# Refining a minibinder against a helix-turn-helix regulator

A phenylalanine stands out among the leucines and isoleucines on one helical face of the target, a helix-turn-helix transcriptional regulator from Bacteroidota. A 74-residue minibinder was designed to lie across that face. All structures and outcomes described here were computed, and none was tested experimentally.

Target sequence: MHLSEEEVATILSIFDLIDKELNSRIDEFSQDVIVSHIDSLLNYANRFYKRQFITRKVVNNDLLTRLEQEIDTYFNNDTSASQGLPTVQFLAEKLHLSPSYLSDMLRSLIGQNAQQYIHEKLVNKSKELLSTTNQSVSEIAFQLGFEHSQSFSKFFKMKAKVSPLQFRQSFS

Starting binder: SDFENDPRMPELMERVRNTLAEAVEKSREAREARARNAGGEHPEEYRKAEAEFQAALNDLREALRAFREFLLQQ

The two are predicted to dock like this:
Amino acid sequence: MHLSEEEVATILSIFDLIDKELNSRIDEFSQDVIVSHIDSLLNYANRFYKRQFITRKVVNNDLLTRLEQEIDTYFNNDTSASQGLPTVQFLAEKLHLSPSYLSDMLRSLIGQNAQQYIHEKLVNKSKELLSTTNQSVSEIAFQLGFEHSQSFSKFFKMKAKVSPLQFRQSFS
Amino acid sequence: SDFENDPRMPELMERVRNTLAEAVEKSREAREARARNAGGEHPEEYRKAEAEFQAALNDLREALRAFREFLLQQ
Repeated sequence: MHLSEEEVATILSIFDLIDKELNSRIDEFSQDVIVSHIDSLLNYANRFYKRQFITRKVVNNDLLTRLEQEIDTYFNNDTSASQGLPTVQFLAEKLHLSPSYLSDMLRSLIGQNAQQYIHEKLVNKSKELLSTTNQSVSEIAFQLGFEHSQSFSKFFKMKAKVSPLQFRQSFS
Repeated sequence: SDFENDPRMPELMERVRNTLAEAVEKSREAREARARNAGGEHPEEYRKAEAEFQAALNDLREALRAFREFLLQQ
């Protein structure tokens, strides 16, 4: 739970009031004060907890959007053609995350590890290029970062269940 | 995933609630035992009730200390 300076000050002041009452002679009036302060403590803590939960979800969704943009940039520029297929390590570094954090985030948000996510994006980009351009299968393979068109065709067939050429022909 | 929920938060809050409720009940029992011992007629009963109240207060203090530590580590 991440608290602001003001939230920390509020919580600490309530604990101080509780401690003061618990260290004094406890009578009927002290009991009512202690109960009231503990109720306030629990209400503030729960309110701050729910606020932090909402903020964490927003940050993680923003990170997912940025990850999608980085992958799109990687495949649309010459980066994949010159540096090969993107790695989990590379994408994590672009987002200033550890590879384990990136995988945990993706598992939490979409039910996939980072490698599964990259492969899904690679297949989707392959389908886009096959259906919207006249590039040869070899040109597409090179653009996506494969060293050999045979490796691309094997990958594509494994994922899409048809060859790249068969997939393209289904749109003719 | 653990990012959306921290299971220690509801556990620590529940511990504070439960120890508070016990302390309130033992406080009531100790006041009643004190009243029955107004003339010194039931000293062992009063002593036992007072000891149970102090034990419940210590449990509450420990629950509050654990909760404080958790909230401030975040």

The binder's first helix laid M9, M13 and L20 along a strip of the target running from Y49 to V35, then reached the target's Q31 with polar side chains. Its second helix brought L64, R68 and L71 around the phenylalanine, F15, while F67 met the target's L41, L42 and A45. Each mutant was made from the best design so far and compared with it. All mutations were in the binder.

## 1. R68Q

R68, on the second helix, rested against the target's F15. The predicted call on R68Q was essentially no change in binding, so the starting design stayed.

Glutamine touched the same ring. The contact probably depended on the hydrocarbon stretch that both side chains share, with little need for a positive charge.

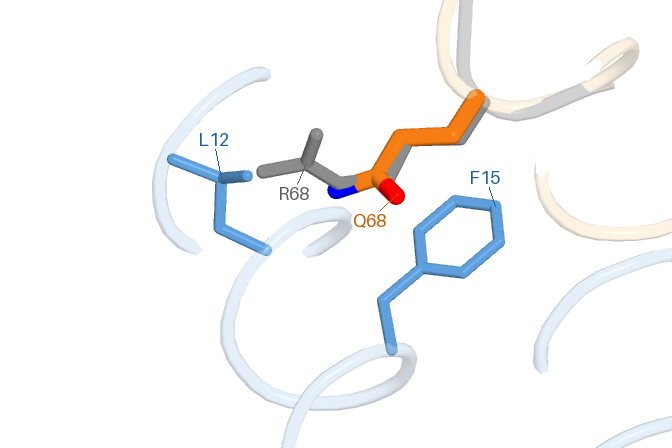
R68Q near the target's L12 and F15, with the old side chain in gray, the new one in orange and target residues in blue. Only one of the repeated predictions is pictured each time, with dashes for its possible hydrogen bonds; some don't hold up in repeat predictions, and the text doesn't count them.

## 2. L64Y

L64 sat between the target's F15 and I38. Once L64Y was introduced, the design became a far weaker binder in the prediction, and the mutation was dropped.

Tyrosine touched the target's F15, I18, D19, L22 and L41, with hydrogen bonds to D19 and the F15 backbone. However, it left I38, and the binder's V24 lost the target's Q31. The ring may have been too bulky for the helices to settle together. A longer list of contacts need not mean a better fit.

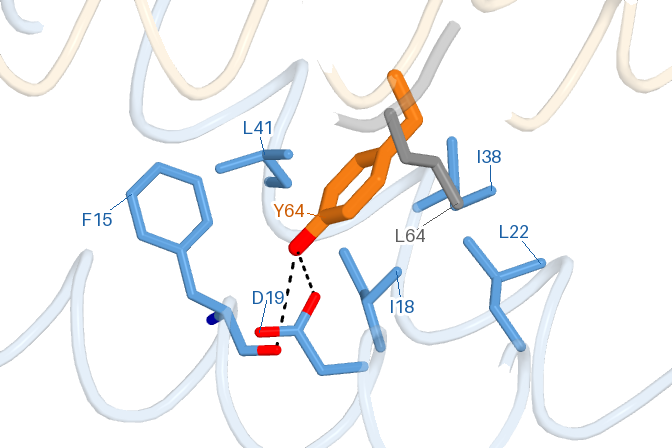
L64Y among the target's F15, I18, D19, L22, I38 and L41.

## 3. F3M, R61H and Q74N

F3, in the opening loop, touched the target's Y101. R61 hydrogen-bonded to the backbone of the target's L22, and the terminal Q74 met its M1. The predicted consequence of F3M, R61H and Q74N was weakened binding, and none was kept.

The binder shifted, putting M3 against the target's I26 and H61 against L42, while N74 only grazed Q31. Losing arginine's hydrogen bond may have loosened the placement, but the three effects could not be separated.

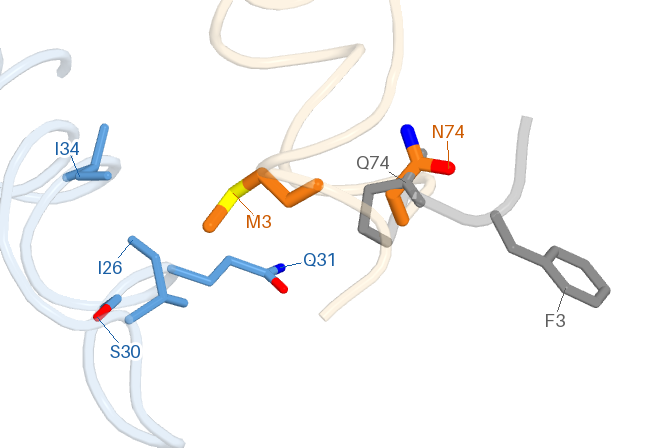
F3M and Q74N near the target's I26, S30, Q31 and I34, with the old binder laid onto the new pose.

## 4. F53L

F53, on the second helix, only brushed the target's I26. F53L was predicted to do little to binding and was not carried forward.

Leucine made no lasting contact with the target. The original contact had apparently been too marginal to be missed.

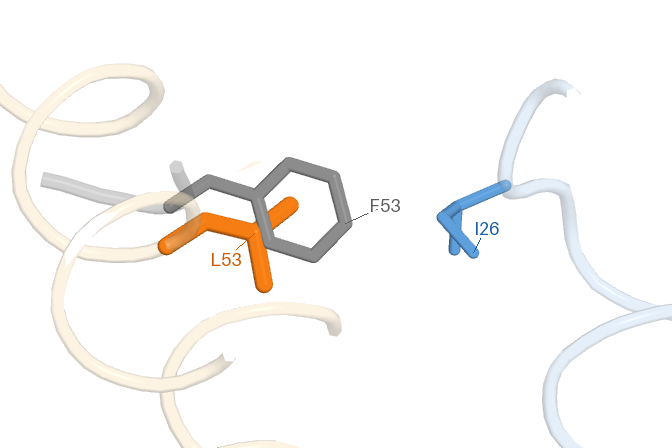
F53L beside the target's I26.

## 5. L64F

L64F put a ring without a hydroxyl in place of the leucine between the target's F15 and I38. With it, the design was modelled as a much weaker binder, and leucine stayed.

The mutant could not be placed reliably on the target. Since tyrosine had also fared badly, the likely problem was the large, rigid ring common to both.

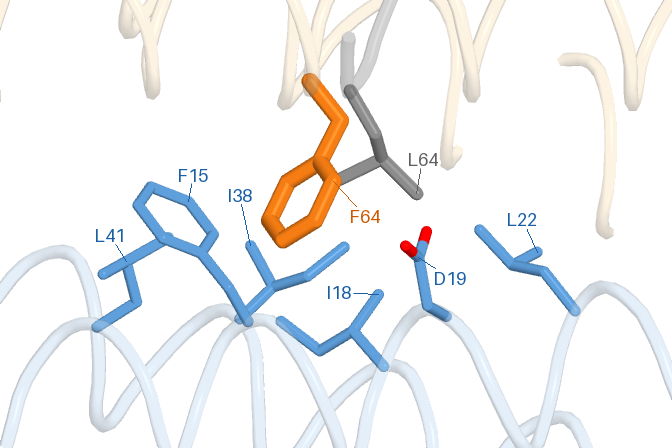
L64F with the target's F15, I18, D19, L22, I38 and L41.

## 6. S27M

S27, on the first helix, hydrogen-bonded to the target's Q31. The computed consequence of S27M was strengthened binding, and this mutant became the best design so far.

Methionine lay against the target's I26, S30 and Q31. The binder's R31 traded its hydrogen bond to Q31 for contact with I26 and E28, and its R61 gained a hydrogen bond to N23, though its L57 left I26. A long, flexible, nonpolar side chain probably covered this patch better than serine could. Hydrogen bonds near an interface's edge compete with water and can be cheap to give up.

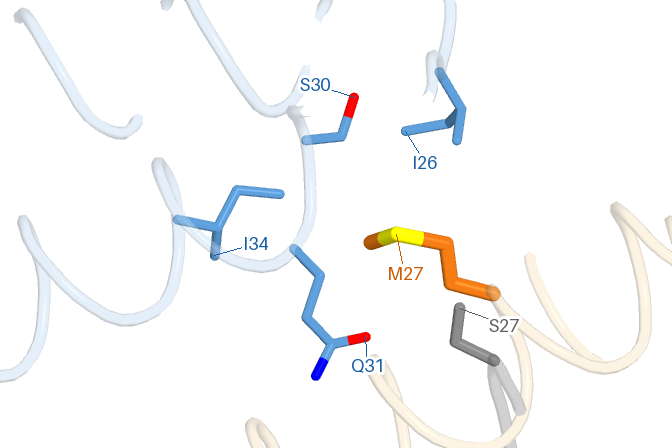
S27M beside the target's I26, S30, Q31 and I34.

## 7. R17E, R31L and L71Y

R17 leaned on the target's L42, R31 on its I26 and E28, and L71 on its M1, I11, F15 and A45. For R17E, R31L and L71Y together, the prediction was greatly reduced binding, and the set was discarded.

No dependable binding arrangement emerged. Glutamate may have been repelled by the target's nearby D39, or tyrosine may have put a hydroxyl into a nonpolar pocket, but no single cause was established.

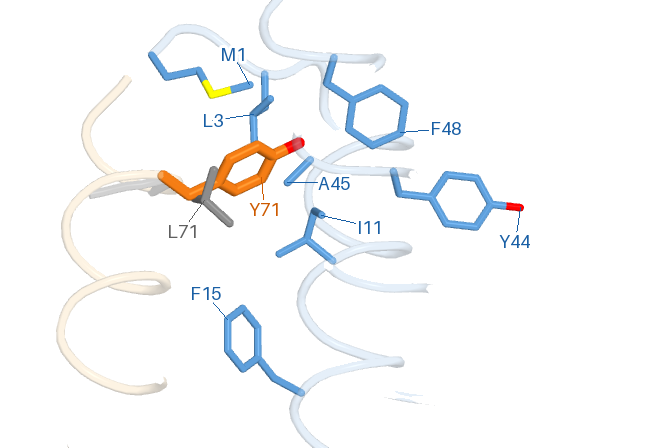
L71Y near the target's M1, L3, I11, F15, Y44, A45 and F48, with the mutant laid onto the earlier pose.

## 8. L60P

L60, within the second helix, bridged the target's L22 and I38. Once L60P was introduced, predicted binding became far weaker, so leucine was retained.

The model found no convincing placement. Proline cannot donate the backbone hydrogen bond a helix needs, so it probably distorted the helix as well as removing leucine's nonpolar reach.

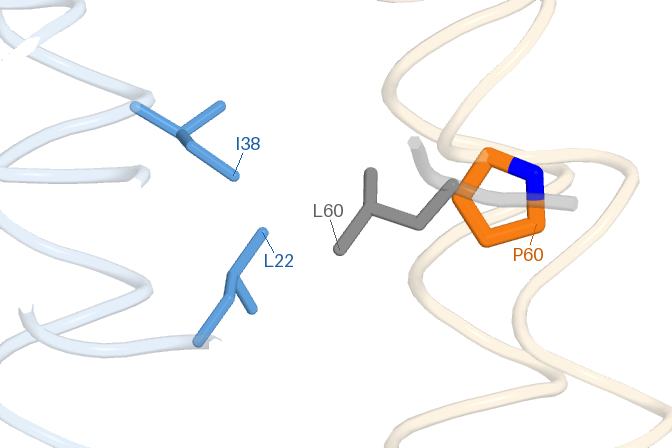
L60P near the target's L22 and I38, with the mutant laid onto the earlier pose.

## 9. R31H, L60Y and R61Q

R31 touched the target's I26 and E28, and L60 its L22 and I38. R61 hydrogen-bonded to the target's N23 and L22 backbone. The expected consequence of R31H, L60Y and R61Q was severely weakened binding, and all were rejected.

How this mutant would sit remained uncertain. Tyrosine might have crowded the leucine's space, and glutamine might have fallen short of arginine's partners, but neither was tested alone.

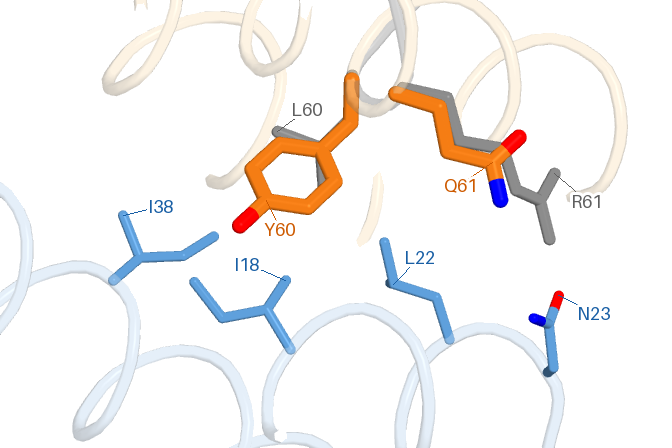
R61Q and L60Y near the target's I18, L22, N23 and I38, with the mutant laid onto the earlier pose.

## 10. F3K, L57V and L72P

In the best design so far, F3 nestled among the target's R56, N60, Y101, M105 and S108. L57 skimmed the target's L22, and L72 touched its V8. F3K, L57V and L72P were predicted to reduce binding sharply and were left behind.

The binder moved. K3 had no stable partner, V57 still only skimmed L22, and P72 met the target's M1 and L3. Both the loss of an aromatic anchor and a proline near the helix end were plausible causes.

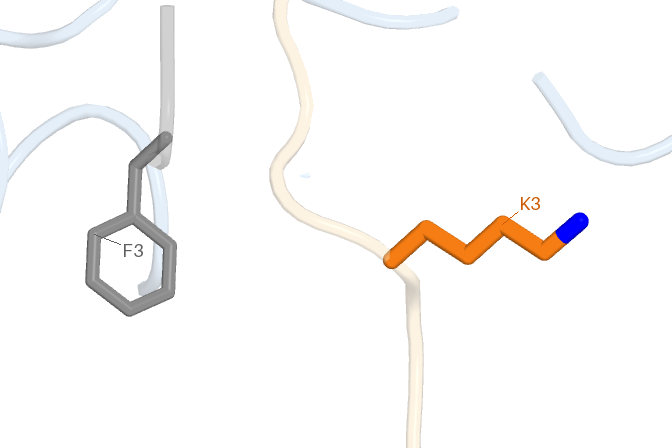
F3K, with the old binder laid onto the new pose and no target residue close enough to draw.

## 11. L57M, L60I and L72M

L57 lay just within reach of the target's L22, L60 spanned its L22 and I38, and L72 met its V8. With L57M, L60I and L72M, the design became a much weaker predicted binder and was set aside.

M57 reached the target's L22 and I26, M72 spread over its L3, V8, I11 and L12, and the binder's R17 formed a salt bridge with D39. Yet I60 lost I38, and the binder's M9 lost A45. Isoleucine branches close to the backbone and may have fitted poorly, although the contacts did not clearly explain so large a drop.

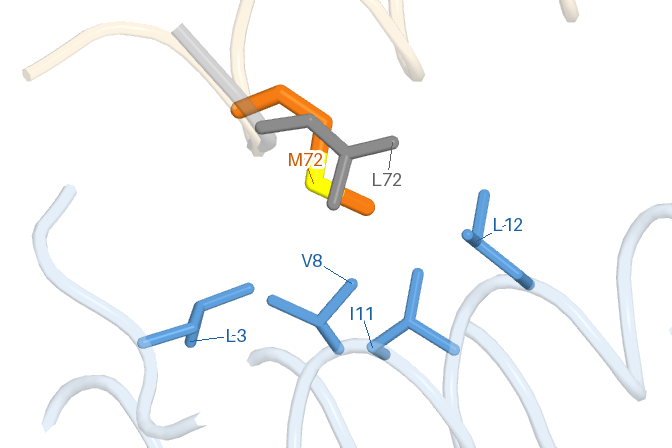
L72M among the target's L3, V8, I11 and L12.

## 12. L71F

L71 was surrounded by the target's M1, I11, F15 and A45. The modelled consequence of L71F was roughly preserved binding, and the best design so far stood.

Phenylalanine met the target's L3, I11 and F15, and the binder shifted. Its M13 gained A45, while its R31 lost I26 and E28. This site near the helix end seemed to accommodate a ring, with gains and losses about balanced.

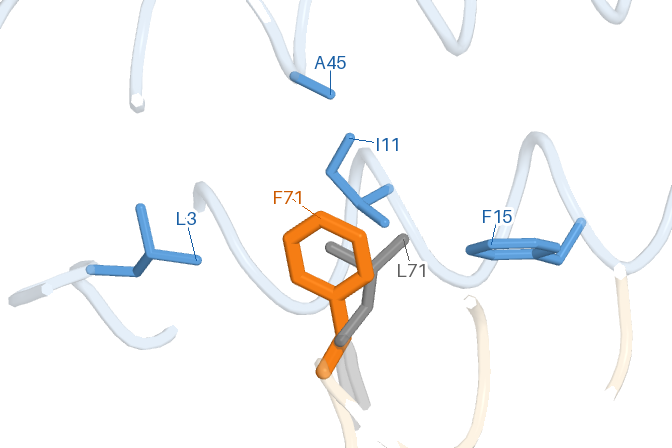
L71F near the target's L3, I11, F15 and A45, with the old binder laid onto the new pose.

## 13. S1D, F3M and L60Y

S1 had no regular partner, F3 occupied the patch around the target's Y101, and L60 touched its L22 and I38. The predicted call on S1D, F3M and L60Y was heavily reduced binding, and none was adopted.

No trustworthy complex was obtained. F3M and L60Y had each appeared in an earlier weakened mutant, which made both suspect without settling the blame.

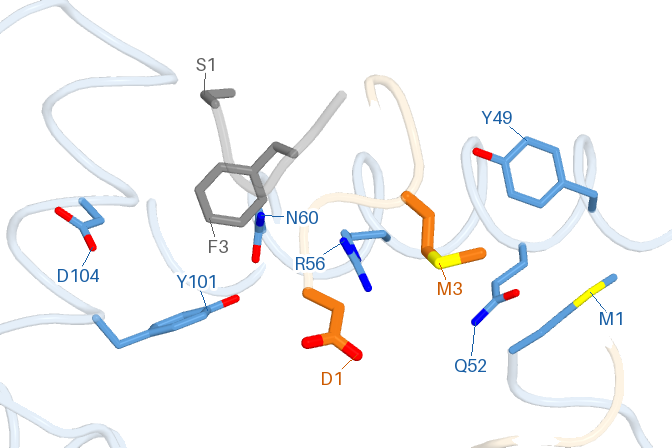
F3M and S1D near the target's M1, Y49, Q52, R56, N60, Y101 and D104, with the mutant laid onto the earlier pose.

## 14. S1G

S1, at the binder's tip, did not consistently touch the target. Once S1G was introduced, predicted binding was neither clearly tighter nor weaker, so serine stayed.

Glycine made only glancing contact with the target's K57. A loose terminus probably had little to contribute either way.

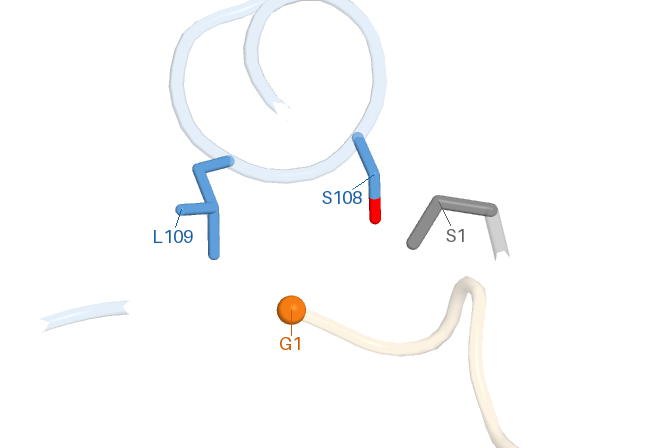
S1G near the target's S108 and L109, with the old binder laid onto the new pose.

## 15. F3Y, M9G and P10F

F3 lay in the target's Y101 patch, M9 covered its A45 and Y49, and P10 had no steady partner. The computed consequence of F3Y, M9G and P10F was weakened binding, and the set was not kept.

Neither new ring held on to the target, and G9 scarcely reached Y49. Stripping away methionine's side chain and vacating the Y101 patch could each have contributed.

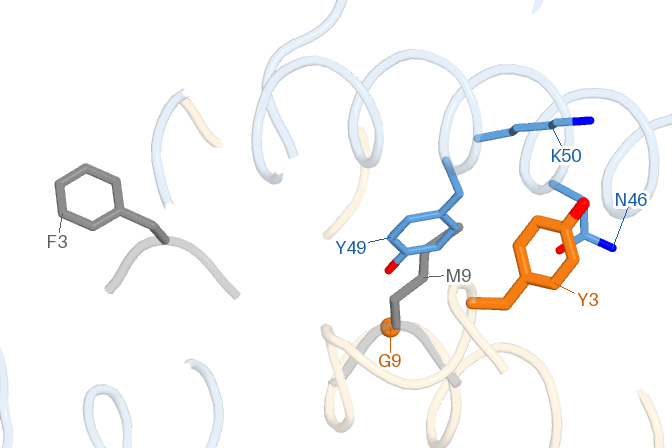
F3Y and M9G near the target's N46, Y49 and K50, with the old binder laid onto the new pose.

## 16. V24L, R31L and L57K

V24 touched the target's Q31, R31 lay on its I26 and E28, and L57 grazed its L22. V24L, R31L and L57K were predicted to enhance binding, and all three were carried forward.

L24 reached the target's V35 as well as Q31, and L31 rested on its I26 and D27. K57 lay along the target's L22 and hydrogen-bonded to its backbone, while the binder's R34 gained a hydrogen bond to the I26 backbone. The leucines probably extended the nonpolar cover around M27, and lysine offered both a hydrocarbon stem and a hydrogen-bond donor. The credit belonged to the set, though the result suggested that R31L alone had not caused the drop in mutant 7.

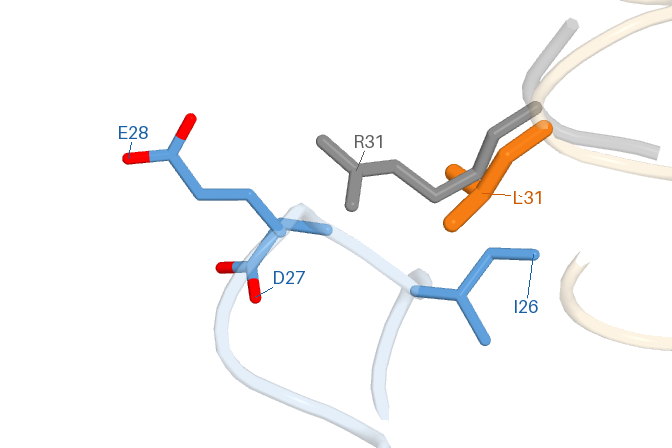
R31L beside the target's I26, D27 and E28.

## The resulting design

The best design overall carried V24L, S27M, R31L and L57K. It was predicted to bind better than the start, with a confidently modelled interface.

Final binder: SDFENDPRMPELMERVRNTLAEALEKMREALEARARNAGGEHPEEYRKAEAEFQAAKNDLREALRAFREFLLQQ

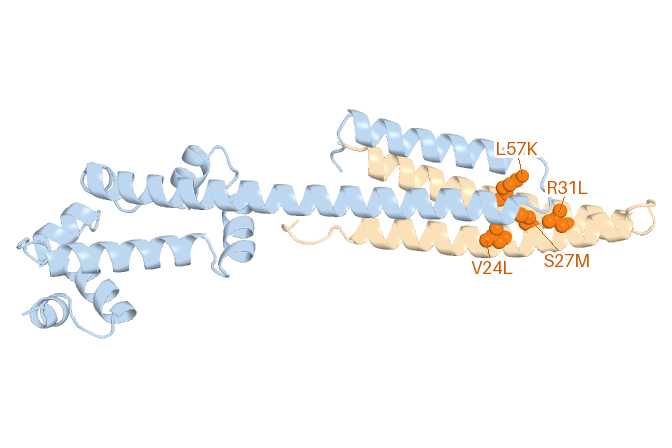
The whole final complex, with the target in pale blue, the binder in pale orange and the mutated side chains as orange spheres.

## What the target wants from a binder

The predictions favored a nonpolar core of closely matched shapes, with leucine at binder positions 60 and 64 facing the target's F15, I18, L22 and I38. The binder's M9, M13, L20 and F67 covered the adjoining strip, and position 71 accepted leucine or phenylalanine. Every mutant that replaced F3 or R61 fared worse, though always alongside other mutations, so keeping both looked prudent.

The gains came around the target's L22 to V35. There the predictions favored methionine at binder position 27 and, as a group, leucines at 24 and 31 with lysine at 57. Binder positions 1, 53 and 68 tolerated the substitutions tried. The clearest things to avoid were aromatic rings at 64 and proline at 60, with tyrosine or isoleucine at 60 also suspect.